# Reading the interface of a minibinder for a CDGSH domain protein

Our target is an iron-binding zinc finger protein of the CDGSH type.

Here is its sequence: MNDNQKPMVVFDSYGPFMVVGAPKCYNSIGKEIELGPVTALCRCGKSENKPYCDGTHSKVGFSGMKEPDRREDKVIEFKGKEITIFDNRGVCSADGACVRESPEVFQKDLKPAWIFPDNGSVRKTIETIEKCPSGALSYKIGIQRIQNLEREPAIKIAKNGPLEFVGGIKLIDDQGSKPESMEHYTLCRCGSSKNKPFCDNSHKKSEFTDDKN

Our starting minibinder has 71 residues: MSLSDEEWDELREAIREIAEIVEEIGGDTEFIDVEKGIIGGIPPNPDNVTESELRHVKLFAKALKENREEQ

Folding the sequences together gives this model.
Amino acid sequence: MNDNQKPMVVFDSYGPFMVVGAPKCYNSIGKEIELGPVTALCRCGKSENKPYCDGTHSKVGFSGMKEPDRREDKVIEFKGKEITIFDNRGVCSADGACVRESPEVFQKDLKPAWIFPDNGSVRKTIETIEKCPSGALSYKIGIQRIQNLEREPAIKIAKNGPLEFVGGIKLIDDQGSKPESMEHYTLCRCGSSKNKPFCDNSHKKSEFTDDKN
Amino acid sequence: MSLSDEEWDELREAIREIAEIVEEIGGDTEFIDVEKGIIGGIPPNPDNVTESELRHVKLFAKALKENREEQ
Repeated sequence: MNDNQKPMVVFDSYGPFMVVGAPKCYNSIGKEIELGPVTALCRCGKSENKPYCDGTHSKVGFSGMKEPDRREDKVIEFKGKEITIFDNRGVCSADGACVRESPEVFQKDLKPAWIFPDNGSVRKTIETIEKCPSGALSYKIGIQRIQNLEREPAIKIAKNGPLEFVGGIKLIDDQGSKPESMEHYTLCRCGSSKNKPFCDNSHKKSEFTDDKN
Repeated sequence: MSLSDEEWDELREAIREIAEIVEEIGGDTEFIDVEKGIIGGIPPNPDNVTESELRHVKLFAKALKENREEQ
């Protein structure tokens, strides 16, 4: 037909992620795998056929509801001379890639502020922010807020971690969930996020594993 | 907790709508069942469908129809 089969992910509070439109998909070792026109991906963490749903979510009583003690889903601004950085801790899935690549700007464990925009070059800082899979980090130069990238639709399945969506795959659920970035976001597949459907890094505490699929 | 006859009719209509759209987009309608999880293992047991599973199937059918119409 044409490109009218736009990729989307559809789900309710209790079922799997239904992926439509067969976007490119890369498994937990980086190998491209082929999705059908409609594919169900596990979000409960317990499928015996990961990354695919096998019905286990129903048997374990999976619930996709948000928990009241979750991290605040709120954007905090860190203003610098040439660049302003925005951060939403409620949807952060990364365990510290920004801290590793730009430690002078992203200084883990410092309080009350942990982001220092003036401590690094603008170019390097932007490259680091653009590696954020969840959309938790974005930036502004001058009056232009920059939050999205232009990429082809794809799903990258993180080793022992979330589903990383890129390229503006439409998200529709029964709760009206909105990712921080409509272009890229990360969805919980370990079953343990307190801010479902979004990854909140809980997969590390729960010791979720999926490193071959 | 079983579905009413009316709810079963709603389920069957939603599944039929899903199958029609999946066929249009080139998918294999044989996998609109529990075996491959095209509906995500929902319902994983067609003889024991919950109200939550019915809602999911109806949401999915609605989303597919709207996506088709936007084309």

The site centers on strands carrying the target's M8, V10, M18, V20 and V38, bordered by polar residues such as Q5, D12 and K170. The binder lays its second helix across it, with its first helix and connecting loops alongside. All the structures and binding outcomes we will see come from computation, and none from measurement. Each design is made from the best so far, the working design, and compared with it. Substitutions always refer to the binder.

## The rim and the central strands

We begin with I25Y and Q71N. The binder's I25 rests against target Q5 and P37, while its terminal Q71 touches N4 and hydrogen-bonds to that backbone. The predicted effect is negative, and the model cannot place the binder reliably. Tyrosine may be too bulky here, or asparagine too short.

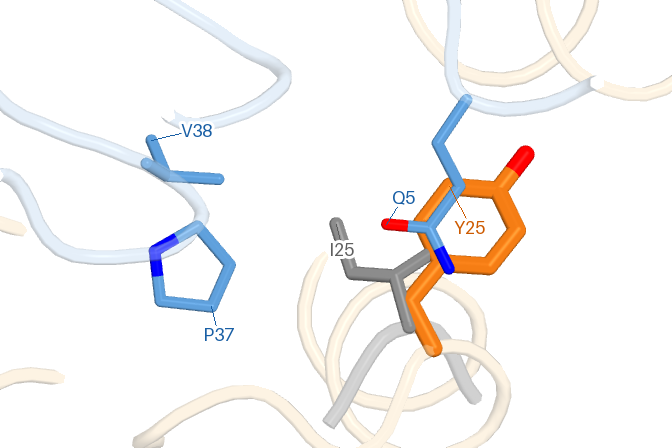
I25Y near target Q5, P37 and V38, overlaid on the earlier pose, with the old side chain gray, the new one orange and target residues blue. In every panel, a dashed line is a polar contact in that particular model; the text goes by what most predictions agree on, which may be fewer bonds.

Next comes L59F, on the second helix, where leucine meets target V10, D12, D173 and D174. Predicted binding is essentially unchanged, so we keep leucine. The ring adds target F11, but binder H56 and A63 lose contacts, which may cancel the gain.

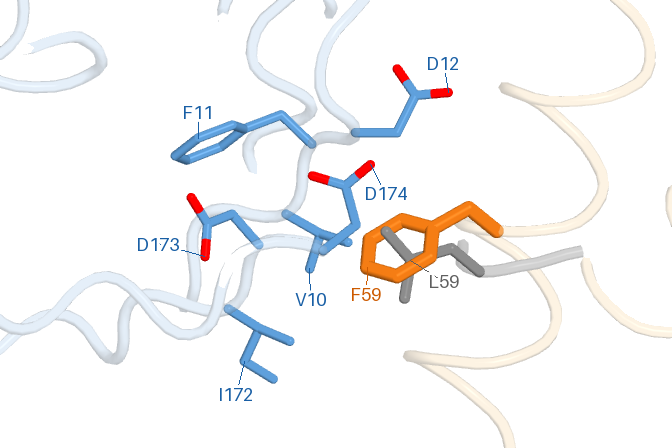
L59F among target V10, F11, D12, I172, D173 and D174.

Now take V22Q, F60Y and A63R together. V22 grazes target V38, F60 covers V10, M18, V20 and V38, and A63 sits against M8 and V10. This design is expected to be a much weaker binder, with no dependable placement. Each substitution brings a polar group toward a greasy surface, where burying it is probably costly.

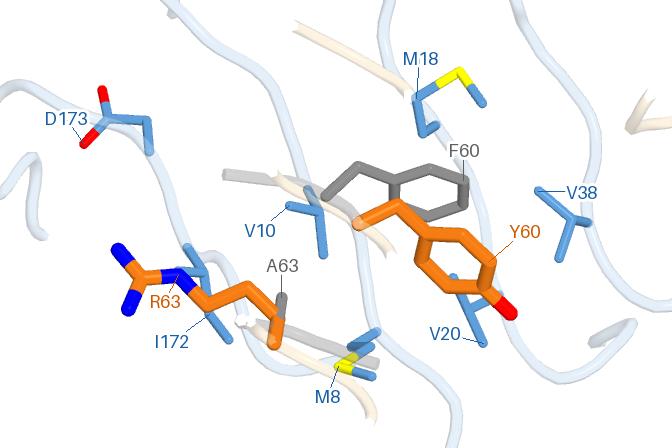
F60Y and A63R facing target M8, V10, M18, V20 and V38.

What about F31W? This loop phenylalanine has no lasting contact with the target. The predicted effect is positive, and W31 joins the working design. The larger indole reaches target V38, plausibly extending the hydrophobic interface. Elsewhere, binder Q71 picks up Q5 and K6, while H56 gives up a hydrogen bond.

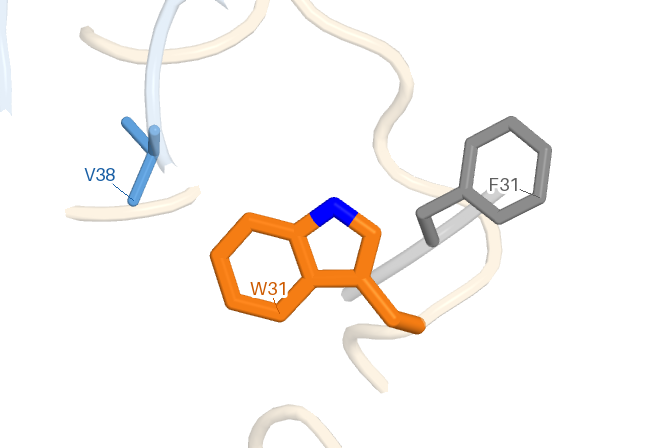
F31W beside target V38.

## The second helix and its neighbors

The next design combines I25L, H56N and L59M. I25 lies on target Q5 and P37, H56 touches F11 and D12 and hydrogen-bonds to the D12 backbone, and L59 meets V10, D173 and D174. The predicted effect is strongly negative, and the binding geometry becomes uncertain. Losing the ring at 56 could matter, though the substitutions cannot be separated.

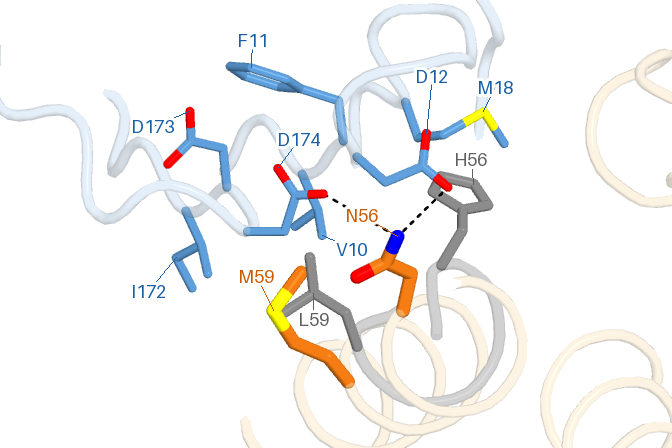
L59M and H56N near target V10, F11, D12, D173 and D174.

Consider E24M, L64E and N67S. E24 only brushes target M1, L64 covers M8 and V20, and N67 touches M8 while hydrogen-bonding to Q5 and the K6 backbone. We expect a far weaker binder, and no convincing complex emerges. Glutamate puts a charge against nonpolar side chains, and serine may fall short of the asparagine's partners.

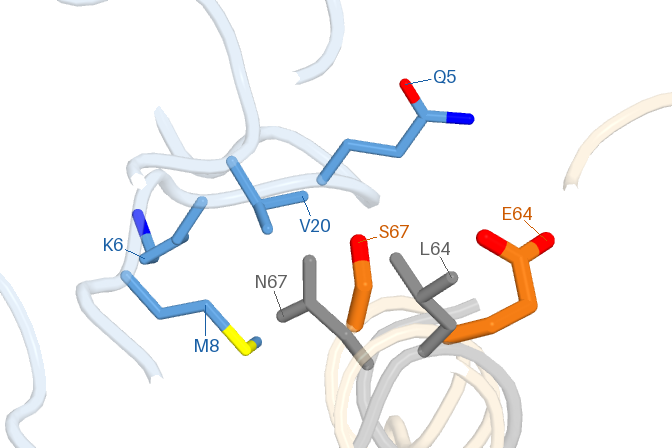
N67S and L64E near target Q5, K6, M8 and V20.

Then we have G26F with E70D. G26, just past the first helix, skims target M1 and P37, and E70 forms a salt bridge with K170. Predicted binding falls steeply, leaving the placement in doubt. Phenylalanine may crowd a turn suited to glycine, and the shorter aspartate may struggle to reach the lysine.

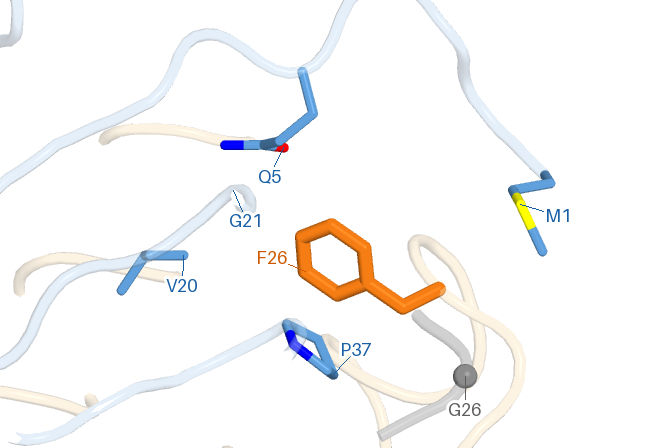
G26F near target M1, Q5, G21 and P37.

I25A and S52G act on the residues touching target Q5 and P37, and target Y14, respectively. The result is expected to be a much weaker binder, without a settled position on the target. Both remove contact surface, and glycine can also loosen a helix, so either could be responsible.

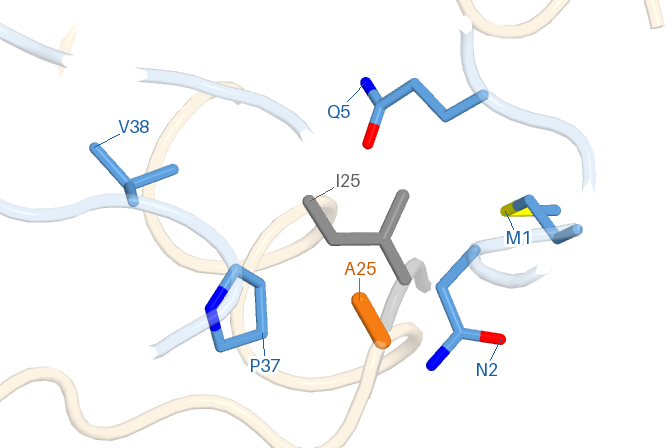
I25A near target Q5, P37 and V38.

Now H56F, alone. The histidine lies against target F11 and D12, with a hydrogen bond to the D12 backbone. This is expected to be a stronger binder, and we carry it forward. Phenylalanine gives up that bond but stays against both residues and adds M18. Here, nonpolar contact seems to be worth more than the hydrogen bond.

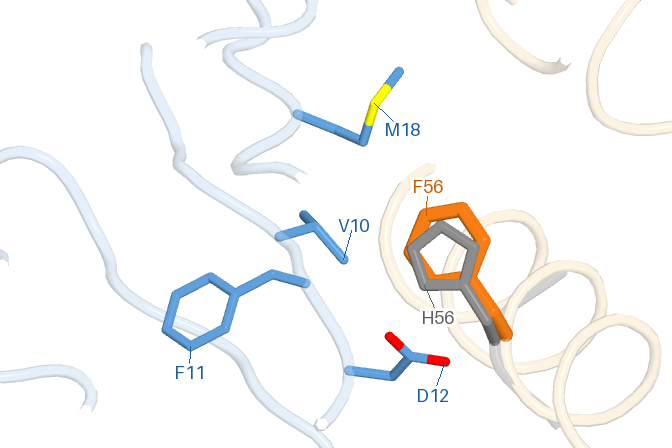
H56F among target V10, F11, D12 and M18.

We follow with E23P, F56L and L64F. E23 has no regular target partner, F56 touches F11, D12 and M18, and L64 covers M8 and V20. The predicted effect is sharply negative, with no trustworthy complex to inspect. Proline probably disrupts the first helix, which makes the other substitutions hard to judge.

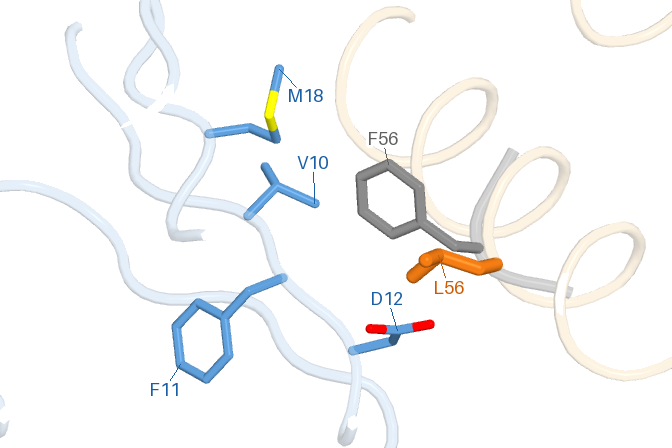
F56L, overlaid on the earlier pose, near target V10, F11, D12 and M18.

Next are G37N and N67T. The binder's loop residue G37 makes no persistent target contact, whereas N67 touches M8 and hydrogen-bonds to Q5 and the K6 backbone. This design is expected to be a far weaker binder. Threonine retains M8 but loses those hydrogen bonds, and N37 finds no partner. The lost bonds are a likely cause, although replacing glycine could also strain the loop.

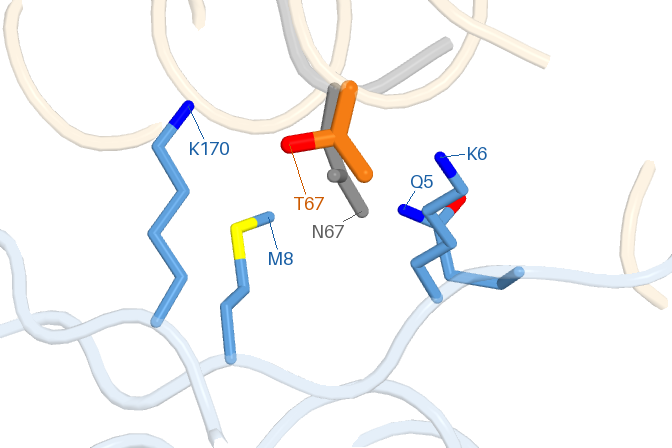
N67T near target Q5, K6, M8 and K170.

## The connecting loop and the ends of the second helix

Let us pair I25M with G41P. I25 contacts target Q5 and P37, while G41 has no stable partner. The predicted effect is positive, and both enter the working design. Methionine keeps the same neighbors, and proline now meets target A40 and C53, though binder L59 loses D173. Proline may help by adding surface and stiffening the loop, but methionine could contribute too.

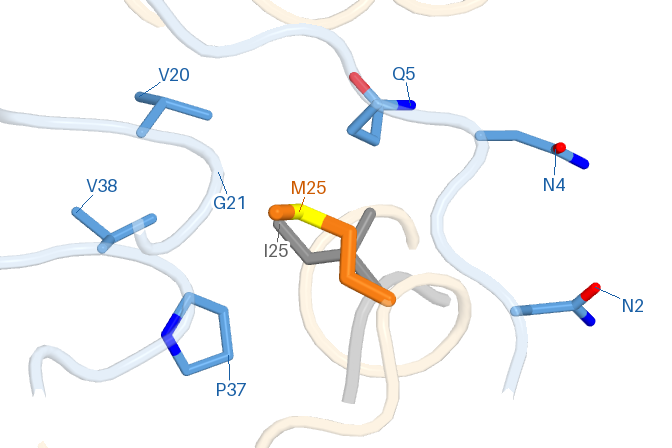
I25M near target Q5, V20, G21, P37 and V38.

Now we make S52K, L59F and F60L. At this stage S52 lightly contacts target D12 and Y14, L59 meets D174, and F60 spans V10, M18, V20 and V38. We expect a stronger binder, and this becomes the working design. K52 lies against Y14, F59 spreads over V10, F11, I172, D173 and D174, and L60 keeps V10 and M18. Binder P41, P44 and E53 gain contacts, while I42, F56 and A63 lose some.

Remember that L59F alone made little predicted difference earlier. Perhaps the smaller residue at 60 lets the helix settle differently, but lysine or the intervening substitutions could equally matter.

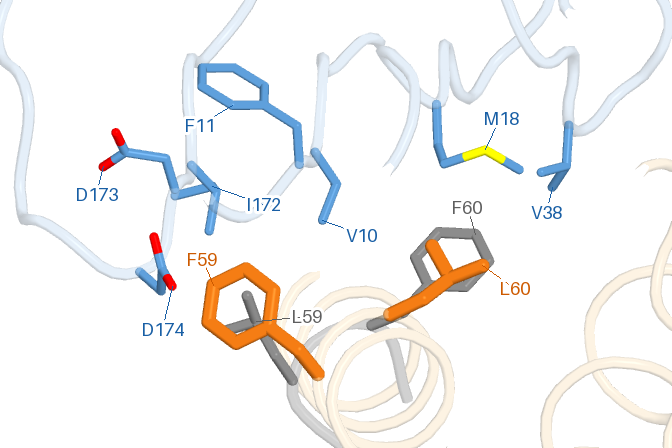
L59F and F60L near target V10, F11, M18, I172, D173 and D174.

Our next design carries I42V and Q71N. I42 just reaches target P16 and H57, and Q71 makes only glancing contact with N4 and K6. The predicted effect is negative, so neither is kept. Valine still grazes P16, while asparagine actually settles against N4 and K6 and hydrogen-bonds to the N4 backbone. These contacts do not readily explain the decline.

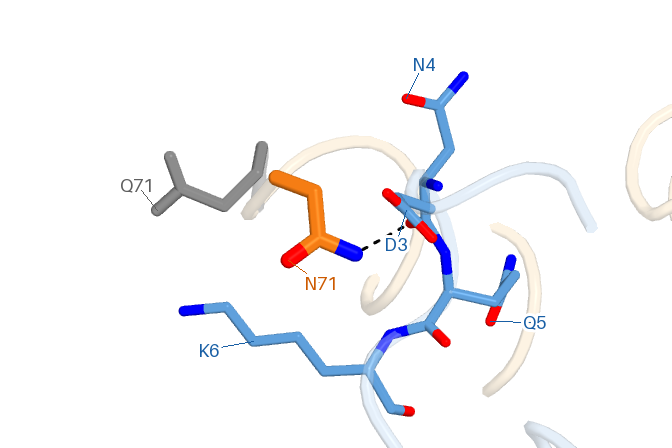
Q71N near target D3, N4, Q5 and K6.

Consider E53D, where the glutamate leans on target Y14 and hydrogen-bonds to it. The predicted effect is neutral, and glutamate stays. The shorter aspartate loses Y14, while binder I42 regains P16. Either the Y14 interaction contributes little, or the exchange balances out.

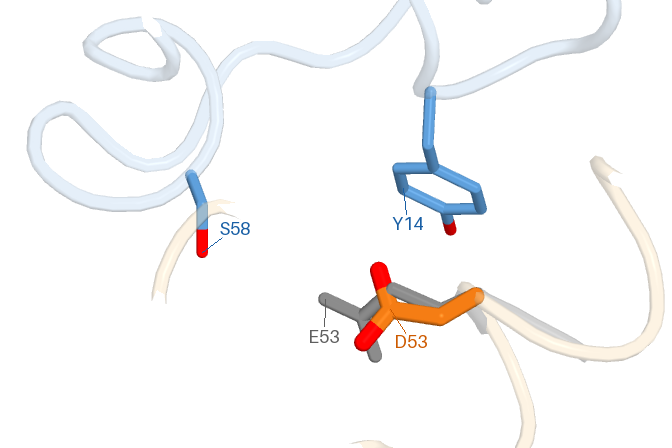
E53D near target Y14 and S58.

## The whole interface

The best design overall carries I25M, F31W, G41P, S52K, H56F, L59F and F60L. It is expected to be a much stronger binder than the start, and its interface is modelled with confidence.

Its sequence is: MSLSDEEWDELREAIREIAEIVEEMGGDTEWIDVEKGIIGPIPPNPDNVTEKELRFVKFLAKALKENREEQ

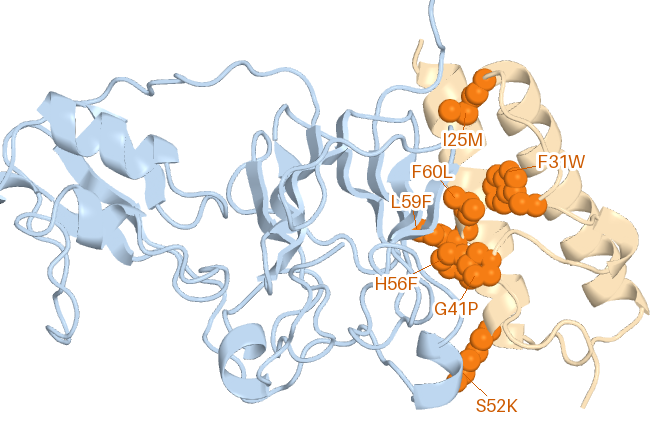
The final complex, with the target pale blue, the binder pale orange and side chains that differ from the start as orange spheres.

So what does this target want? The predictions favor a nonpolar face on the binder's second helix: phenylalanine at 56 against target P16 and M18, with F59, L60, a small A63 and L64 covering the patch from M8 and V10 to V20 and I172. Around it, they favor tryptophan at 31 reaching V38 and, as a pair, methionine at 25 on P37 and proline at 41 on A40 and C53.

At the polar edge, the favored design keeps N67 hydrogen-bonded to target Q5, K6 and K170, and E70 paired with K170. Binder K52 and E53 meet Y14, though 53 also tolerates aspartate.

The predictions disfavor designs that put polar or charged groups at 60, 63 or 64, replace N67, shorten E70, cut back the side chains at 25 and 52, add bulk at 26, or place proline within the first helix. Those warnings all come from combined substitutions, so they are less certain than the predicted gains from F31W and H56F, each of which was tested alone.